The starting design was a 125-residue nanobody directed at HypA, a nickel metallochaperone involved in hydrogenase maturation, from the Patescibacteria group. Its CDR2 lay along a target strand and reached across to a neighbouring helix, against which CDR3 rested. Nothing was tested at the bench, and all structures and effects on binding described here are computed predictions.

Target sequence: MHDLHLADKIIKQILEFGRQNNLQKIKSAYIKIGDIFEHGETISPENLQFNLIILSKATLAEGAKYEVEKMDNLGEYEIVEIEG

Starting nanobody: QVQLVESGGGSVQAGGSLRLSCAASGQTSSINSVGWFRQAPGKEREGVAALMIPLRLRYYADSVKGRFTVSLDNAKNTVYLQMNSLKPEDTALYYCAAHTGDNLPGVNEELYDYWGQGTQVTVSA

Modelled complex:
Amino acid sequence: MHDLHLADKIIKQILEFGRQNNLQKIKSAYIKIGDIFEHGETISPENLQFNLIILSKATLAEGAKYEVEKMDNLGEYEIVEIEG
Amino acid sequence: QVQLVESGGGSVQAGGSLRLSCAASGQTSSINSVGWFRQAPGKEREGVAALMIPLRLRYYADSVKGRFTVSLDNAKNTVYLQMNSLKPEDTALYYCAAHTGDNLPGVNEELYDYWGQGTQVTVSA
């Protein structure tokens, strides 16, 4: 599962935020991703979005809308906003 | 120990803007999150906005989303709350608070360890 490591990390951070803020549901999240490599390839915004949707099932984030935008940074990402 | 001092409050007409500052001193490198809270007369204190610094994560209460923006000036150890399109309902005493743990506290005030004294914002119709 080449792209799941980053998506797994991000969904865990989103769910922890939701728990700590007593959110009943995560409605959306806005993420910026730099050049992050898994297995020799950069993670595309589209693949990260897809994997976040999959990993959100049966969680507080089920049905959440993910916006993923590319940024010009090596090895970094940001979770810019969470709505719940 | 961390000390926080708010400034920038005042009186403004509806539709106007103010920028609040939260200046931090002391062990400022330990601050991982800053939250803004407000309390109107006769009401409970409520969360307004927060910045979780390592992830650059910003969170806003629904009542202020699109009108308020939180930002950080690392060089000055200061967090700002830019308040635009102000409404009379925004009238309150505004506090900043700091969290030094690894949590993502958002506007959960129970997770905030250090608090400023507050700065008054008054919005007239």

Residues are numbered sequentially along each chain, without an antibody numbering scheme. The target's Phe17 projected from the helix into a cluster formed by the binder's Met52, Leu57, Tyr59 and Leu104, while CDR3 hydrogen-bonded to target Gln20 and Asn21. On the strand, binder Arg58 paired its backbone with target Val80, Arg56 formed a salt bridge with Glu78, and framework Lys65 did so with Glu81 and Glu83.

The first variant, R58H in CDR2, was predicted to stabilize the complex and was carried forward. Histidine kept the backbone pairing with target Val80, while binder Leu104 lost a backbone hydrogen bond to target Asn21. These contacts do not explain the gain.

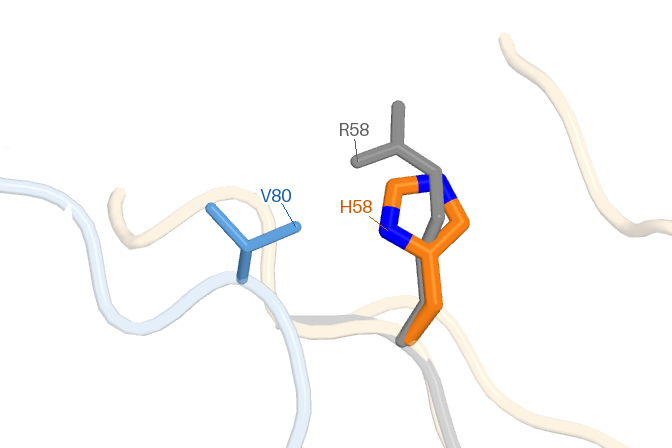
R58H beside target Val80, with the old side chain in gray, the new one in orange and target residues in blue. Dashes in these pictures mark polar contacts in a single prediction; the text counts only contacts that most of the models share.

L104F in CDR3 was predicted to destabilize the complex greatly. Leucine had rested against target Gln13 and Phe17, but the variant could not be placed reliably. The larger ring may not have fitted among the binder residues then surrounding it.

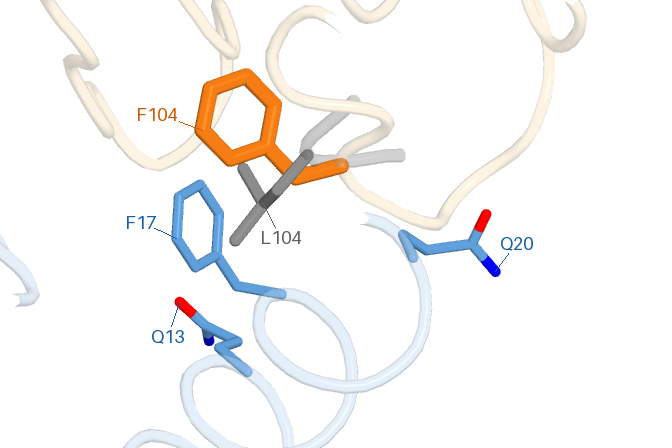
L104F with target Gln13, Phe17 and Gln20.

Combining L55I, L57F and N108I also gave a large predicted destabilization. Binder Leu55 and Leu57 had covered the strand around target Ile79, and Asn108 had hydrogen-bonded to the backbone of Gln20, which an isoleucine side chain cannot do. With no dependable binding geometry, the loss could not be traced to any one substitution.

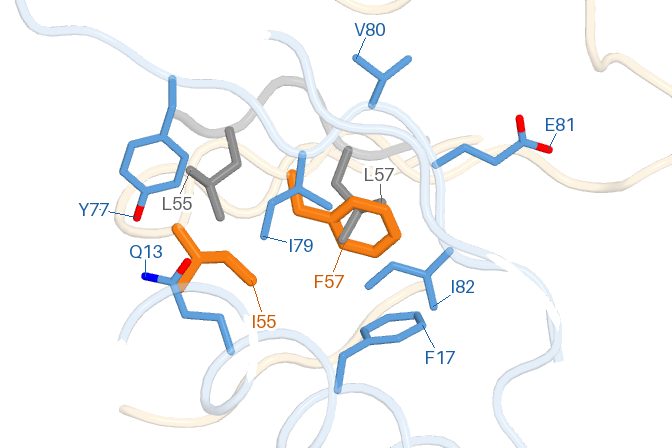
L55I and L57F with target Gln13, Phe17, Tyr77 and Ile79 to Ile82.

R56G with L104I was predicted to stabilize the complex, and the pair became part of the best design so far. Gly56 gave up the salt bridge to target Glu78 and only grazed Ile79 and Val80, and binder Lys65 lost its bridge to Glu83. Ile104 kept leucine's contacts and also reached target Glu16, with a backbone hydrogen bond, while binder Asn103 and Asn108 gained hydrogen bonds to Glu16 and Gln20, respectively. A closer fit on the helix may have outweighed the lost charge pairs.

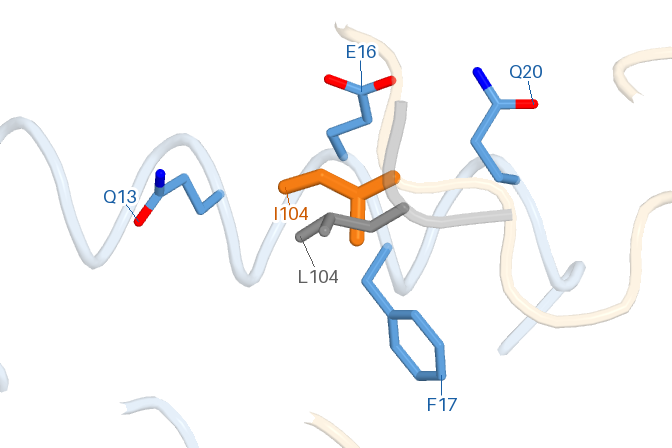
L104I with target Gln13, Glu16, Phe17 and Gln20.

A large predicted loss of stability followed L55F, Y59W and N108S. Binder Leu55 had lain against target Ile79, Tyr59 against Phe17, and Asn108 had hydrogen-bonded to Gln20. The variant's placement was uncertain, so crowding by the larger rings and the short reach of serine were only possible explanations.

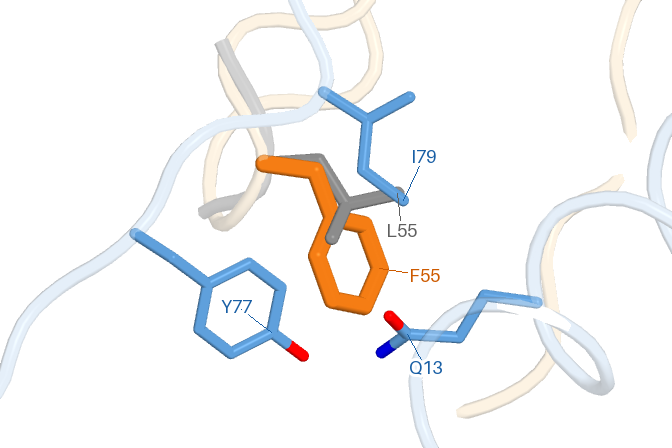
L55F, laid onto the earlier design's pose, with target Gln13, Tyr77 and Ile79.

Together, M52V, I104F and P105A were predicted to stabilize the complex greatly, and all three were retained. The smaller Val52 still touched target Phe17. Phe104 covered Gln13, Glu16 and Phe17 as isoleucine had, but its backbone now bonded to Gln20 and Asn21 instead of Glu16. Ala105 lost proline's backbone bond to Asn21 and made only slight contact. Binder Tyr59 gained contact with target Leu23 and a hydrogen bond to the Gly84 backbone, and His58 bonded further to Val80, although Asn103 and Asn108 lost their recently acquired bonds. Since phenylalanine had been unfavorable at 104 earlier, the intervening or accompanying substitutions probably accommodated it, perhaps by making room or freeing the loop.

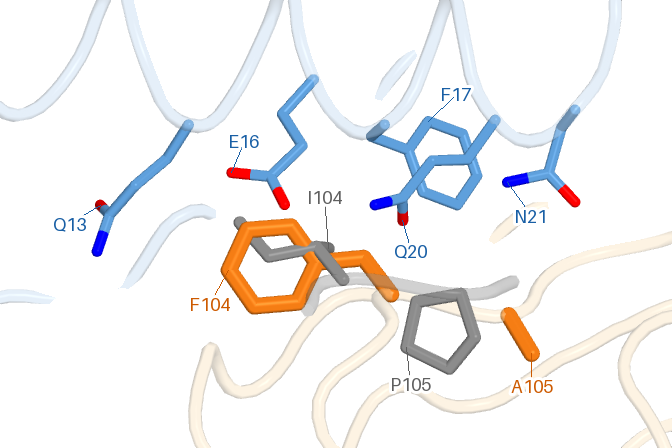
I104F and P105A with target Gln13, Glu16, Phe17, Gln20 and Asn21.

The CDR3 pair G106Y and V107S was predicted to be strongly destabilizing. Both original residues had hydrogen-bonded through their backbones to target Asn21, and the variant had no well-defined position on the target. Glycine permits close approach and unusual backbone angles, which tyrosine may have prevented, though the serine could also have contributed.

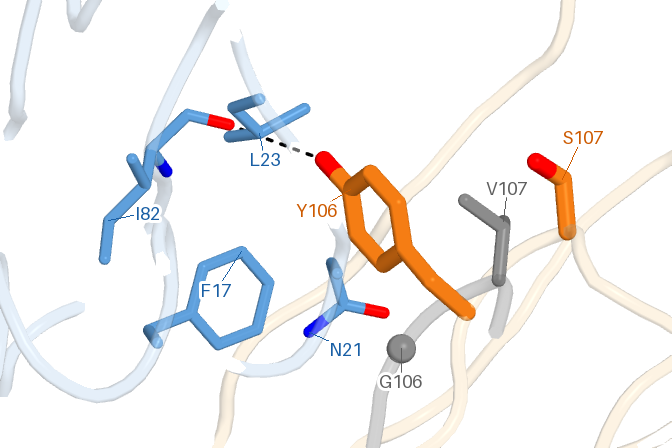
G106Y and V107S with target Phe17, Asn21, Leu23 and Ile82.

With V52Y and G56N, the predicted complex was much less stable. Asn56 gained a hydrogen bond to target Glu78, but Tyr52 made no lasting contact where valine had touched Phe17. Binder Leu57 also left Phe17, Tyr59 lost its bond to Gly84, and Phe104 withdrew from Glu16. The new polar contact apparently could not compensate for a disturbed hydrophobic cluster.

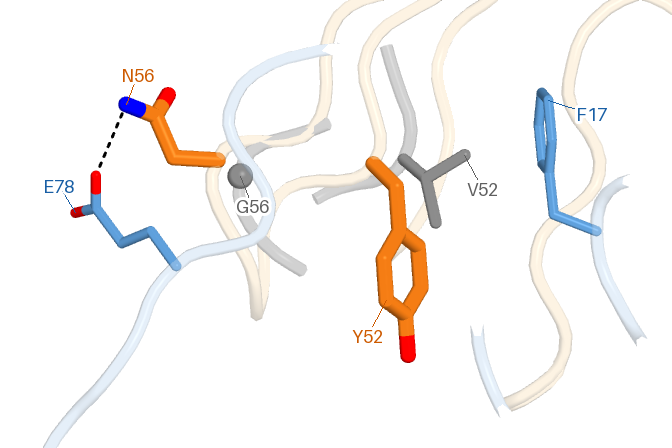
V52Y and G56N with target Phe17 and Glu78.

L57V, N103Y and A105H were likewise predicted to destabilize the complex severely. Binder Leu57 had spanned target Phe17, Ile79 and Ile82, a reach that valine may lack. The other substitutions added bulk where Asn103 had met Gln20 and Ala105 had skimmed Phe17 and Asn21. No trustworthy arrangement emerged to distinguish these effects.

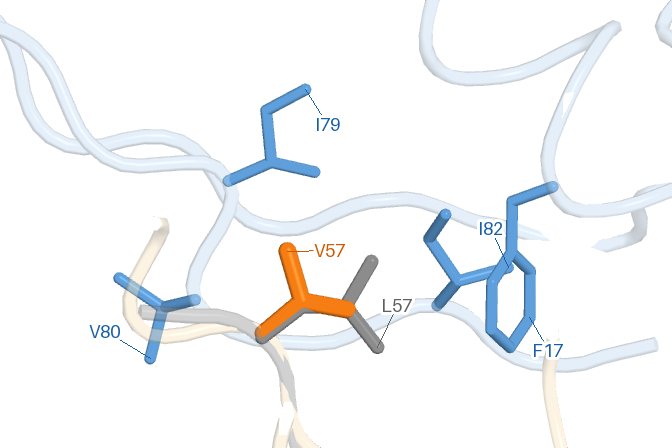
L57V, laid onto the earlier design's pose, with target Phe17, Ile79, Val80 and Ile82.

The CDR2 substitutions G56Y, L57W and Y59R brought a steep fall in predicted stability. They enlarged two residues along the strand and put a charge where binder Tyr59 had met the nonpolar target residues Phe17 and Leu23. Either crowding or charge burial could have been costly, but the binding mode was left unresolved.

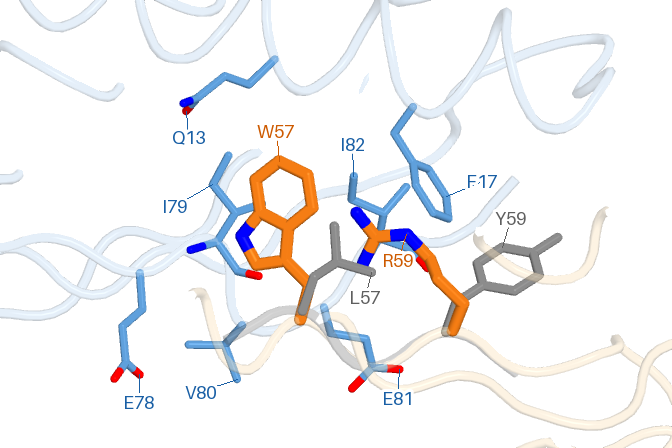
L57W and Y59R, laid onto the earlier design's pose, with target Gln13, Phe17 and Glu78 to Ile82.

The single reversion F104I was predicted to destabilize the complex greatly. Isoleucine still touched target Gln13, Glu16 and Phe17, but the backbone bonds to Gln20 and Asn21 disappeared. So did the contacts of binder Val52 with Phe17, Tyr59 with Gly84 and Tyr60 with Glu81. In this background, the ring seemed to help seat both loops.

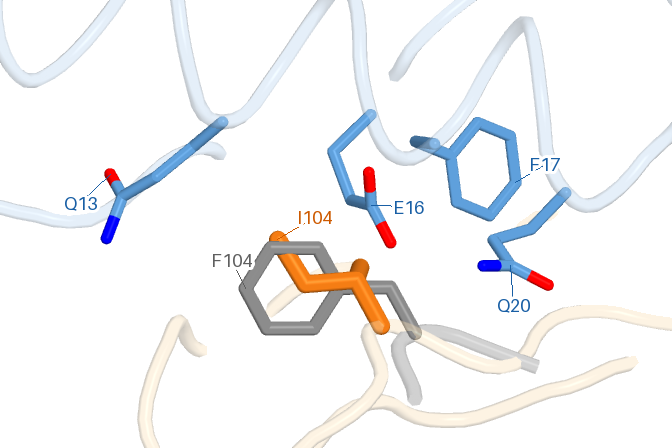
F104I with target Gln13, Glu16, Phe17 and Gln20.

For L55M, H58R and G106A, the prediction was a much less stable complex. Arg58 gained a salt bridge to target Glu81 and backbone pairing with Ile82, binder Tyr60 paired with Ile82 and Gly84, and Ala106 touched Phe17 while still bonding to Asn21. However, Met55 lost leucine's hold on Gln13 and Ile79, Leu57 lost its backbone bond to Ile79, and Val52 and Phe104 left Phe17 and Gln13, respectively. Gains at the far end of the strand apparently did not repay these losses.

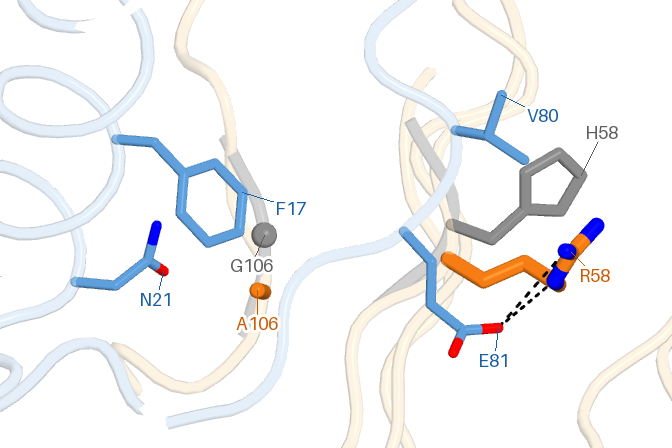
H58R and G106A with target Phe17, Asn21, Val80 and Glu81.

N108G with L111Y was predicted to destabilize the complex to a large degree. Binder Asn108 had hydrogen-bonded to target Gln20 and Asn21 and rested against the latter, whereas glycine merely brushed Asn21. Tyr111 kept leucine's contact with Gln20 and added a hydrogen bond to its backbone, which was evidently not enough.

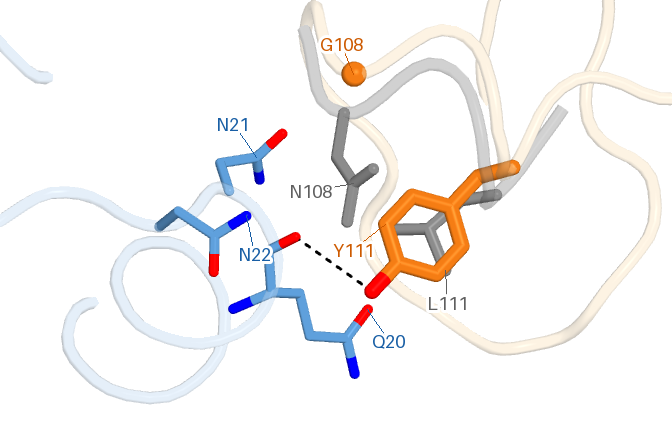
N108G and L111Y with target Gln20, Asn21 and Asn22.

N108G alone was predicted to destabilize the complex, though less severely than the pair. The same bonds were lost, and binder Val107 and Leu111 also released target Asn21 and Gln20, respectively. Asparagine therefore appeared to anchor this stretch of CDR3, and the comparison suggested that Tyr111 had added a cost of its own alongside Gly108.

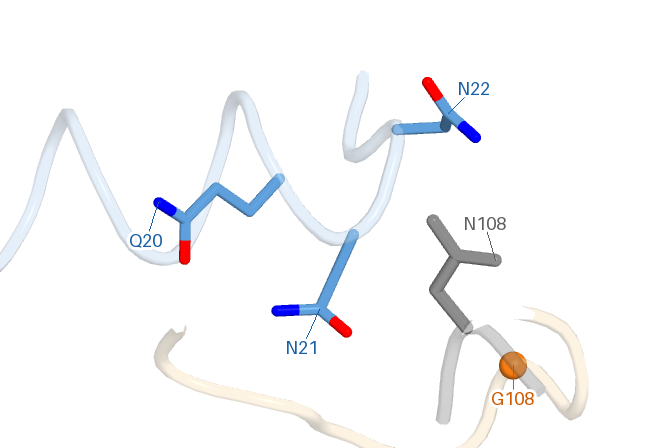
N108G with target Gln20, Asn21 and Asn22.

V107G was predicted to cause a large destabilization. The backbone bond to target Asn21 survived, but binder Tyr59 lost its bond to Gly84, and binder Asp62 came near the like-charged target Glu83. Valine may have braced the loop and thereby the nanobody's orientation.

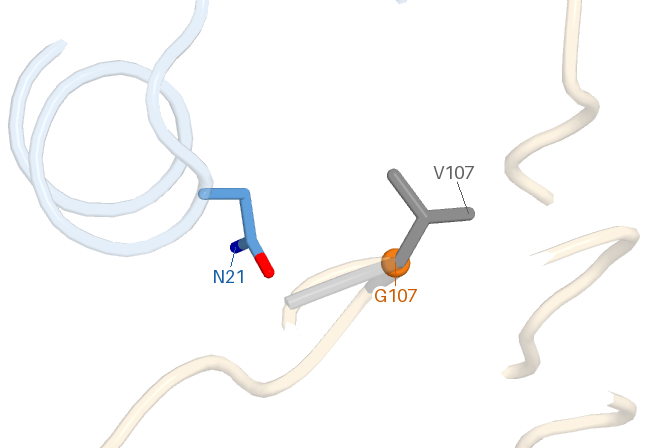
V107G with target Asn21.

Y59L, too, was predicted to destabilize the complex greatly. Tyrosine had touched target Phe17 and Leu23 while hydrogen-bonding to the Gly84 backbone, and without it no binding position could be assigned with confidence. Leucine is hydrophobic but lacks both the ring and the hydroxyl, either of which may have mattered.

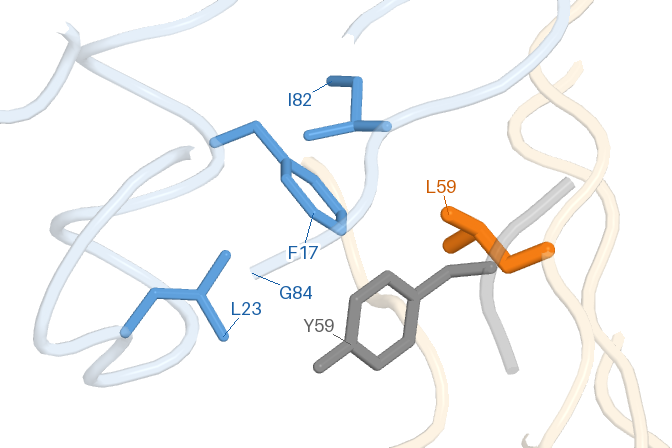
Y59L with target Phe17, Leu23, Ile82 and Gly84.

The best design overall carried M52V, R56G, R58H, L104F and P105A. It was predicted to form a far more stable complex than the starting nanobody, with a confidently modelled interface.

Final nanobody: QVQLVESGGGSVQAGGSLRLSCAASGQTSSINSVGWFRQAPGKEREGVAALVIPLGLHYYADSVKGRFTVSLDNAKNTVYLQMNSLKPEDTALYYCAAHTGDNFAGVNEELYDYWGQGTQVTVSA

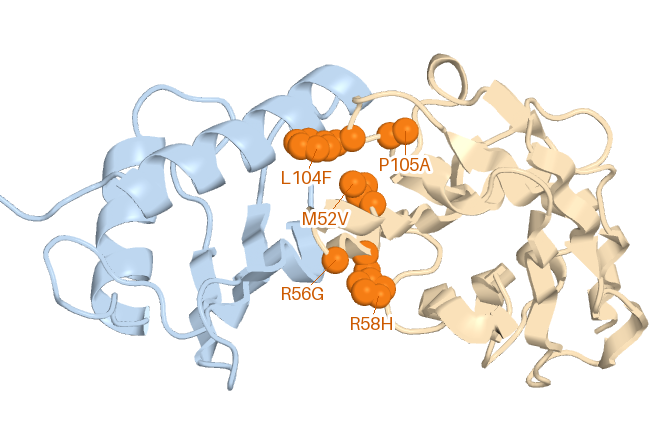
The final complex, with the target in pale blue, the binder in pale orange and side chains that differ from the start as orange spheres.

The predictions favored a binder that enclosed target Phe17 while holding both the strand and the end of the helix. The best-supported side chains were tyrosine at binder position 59, phenylalanine at 104 (in the final background, with Val52, Gly56 and Ala105), valine at 107 and asparagine at 108 for hydrogen bonding to target Gln20 and Asn21. Along the strand, histidine was preferred to arginine at 58 opposite target Val80, and leucines at 55 and 57 supplied nonpolar contact and backbone pairing with Ile79. Those leucines and Gly106 were replaced only in combinations, so the case for them was less direct. Binder Lys65 complemented the acidic Glu81 and Glu83, whereas a salt bridge to Glu78 was dispensable. The predictions disfavored glycine at 107 or 108, combinations that added bulk at 52, 55 to 57, 105 or 106, and new polar contacts gained at the expense of the fit around target Phe17 and Ile79.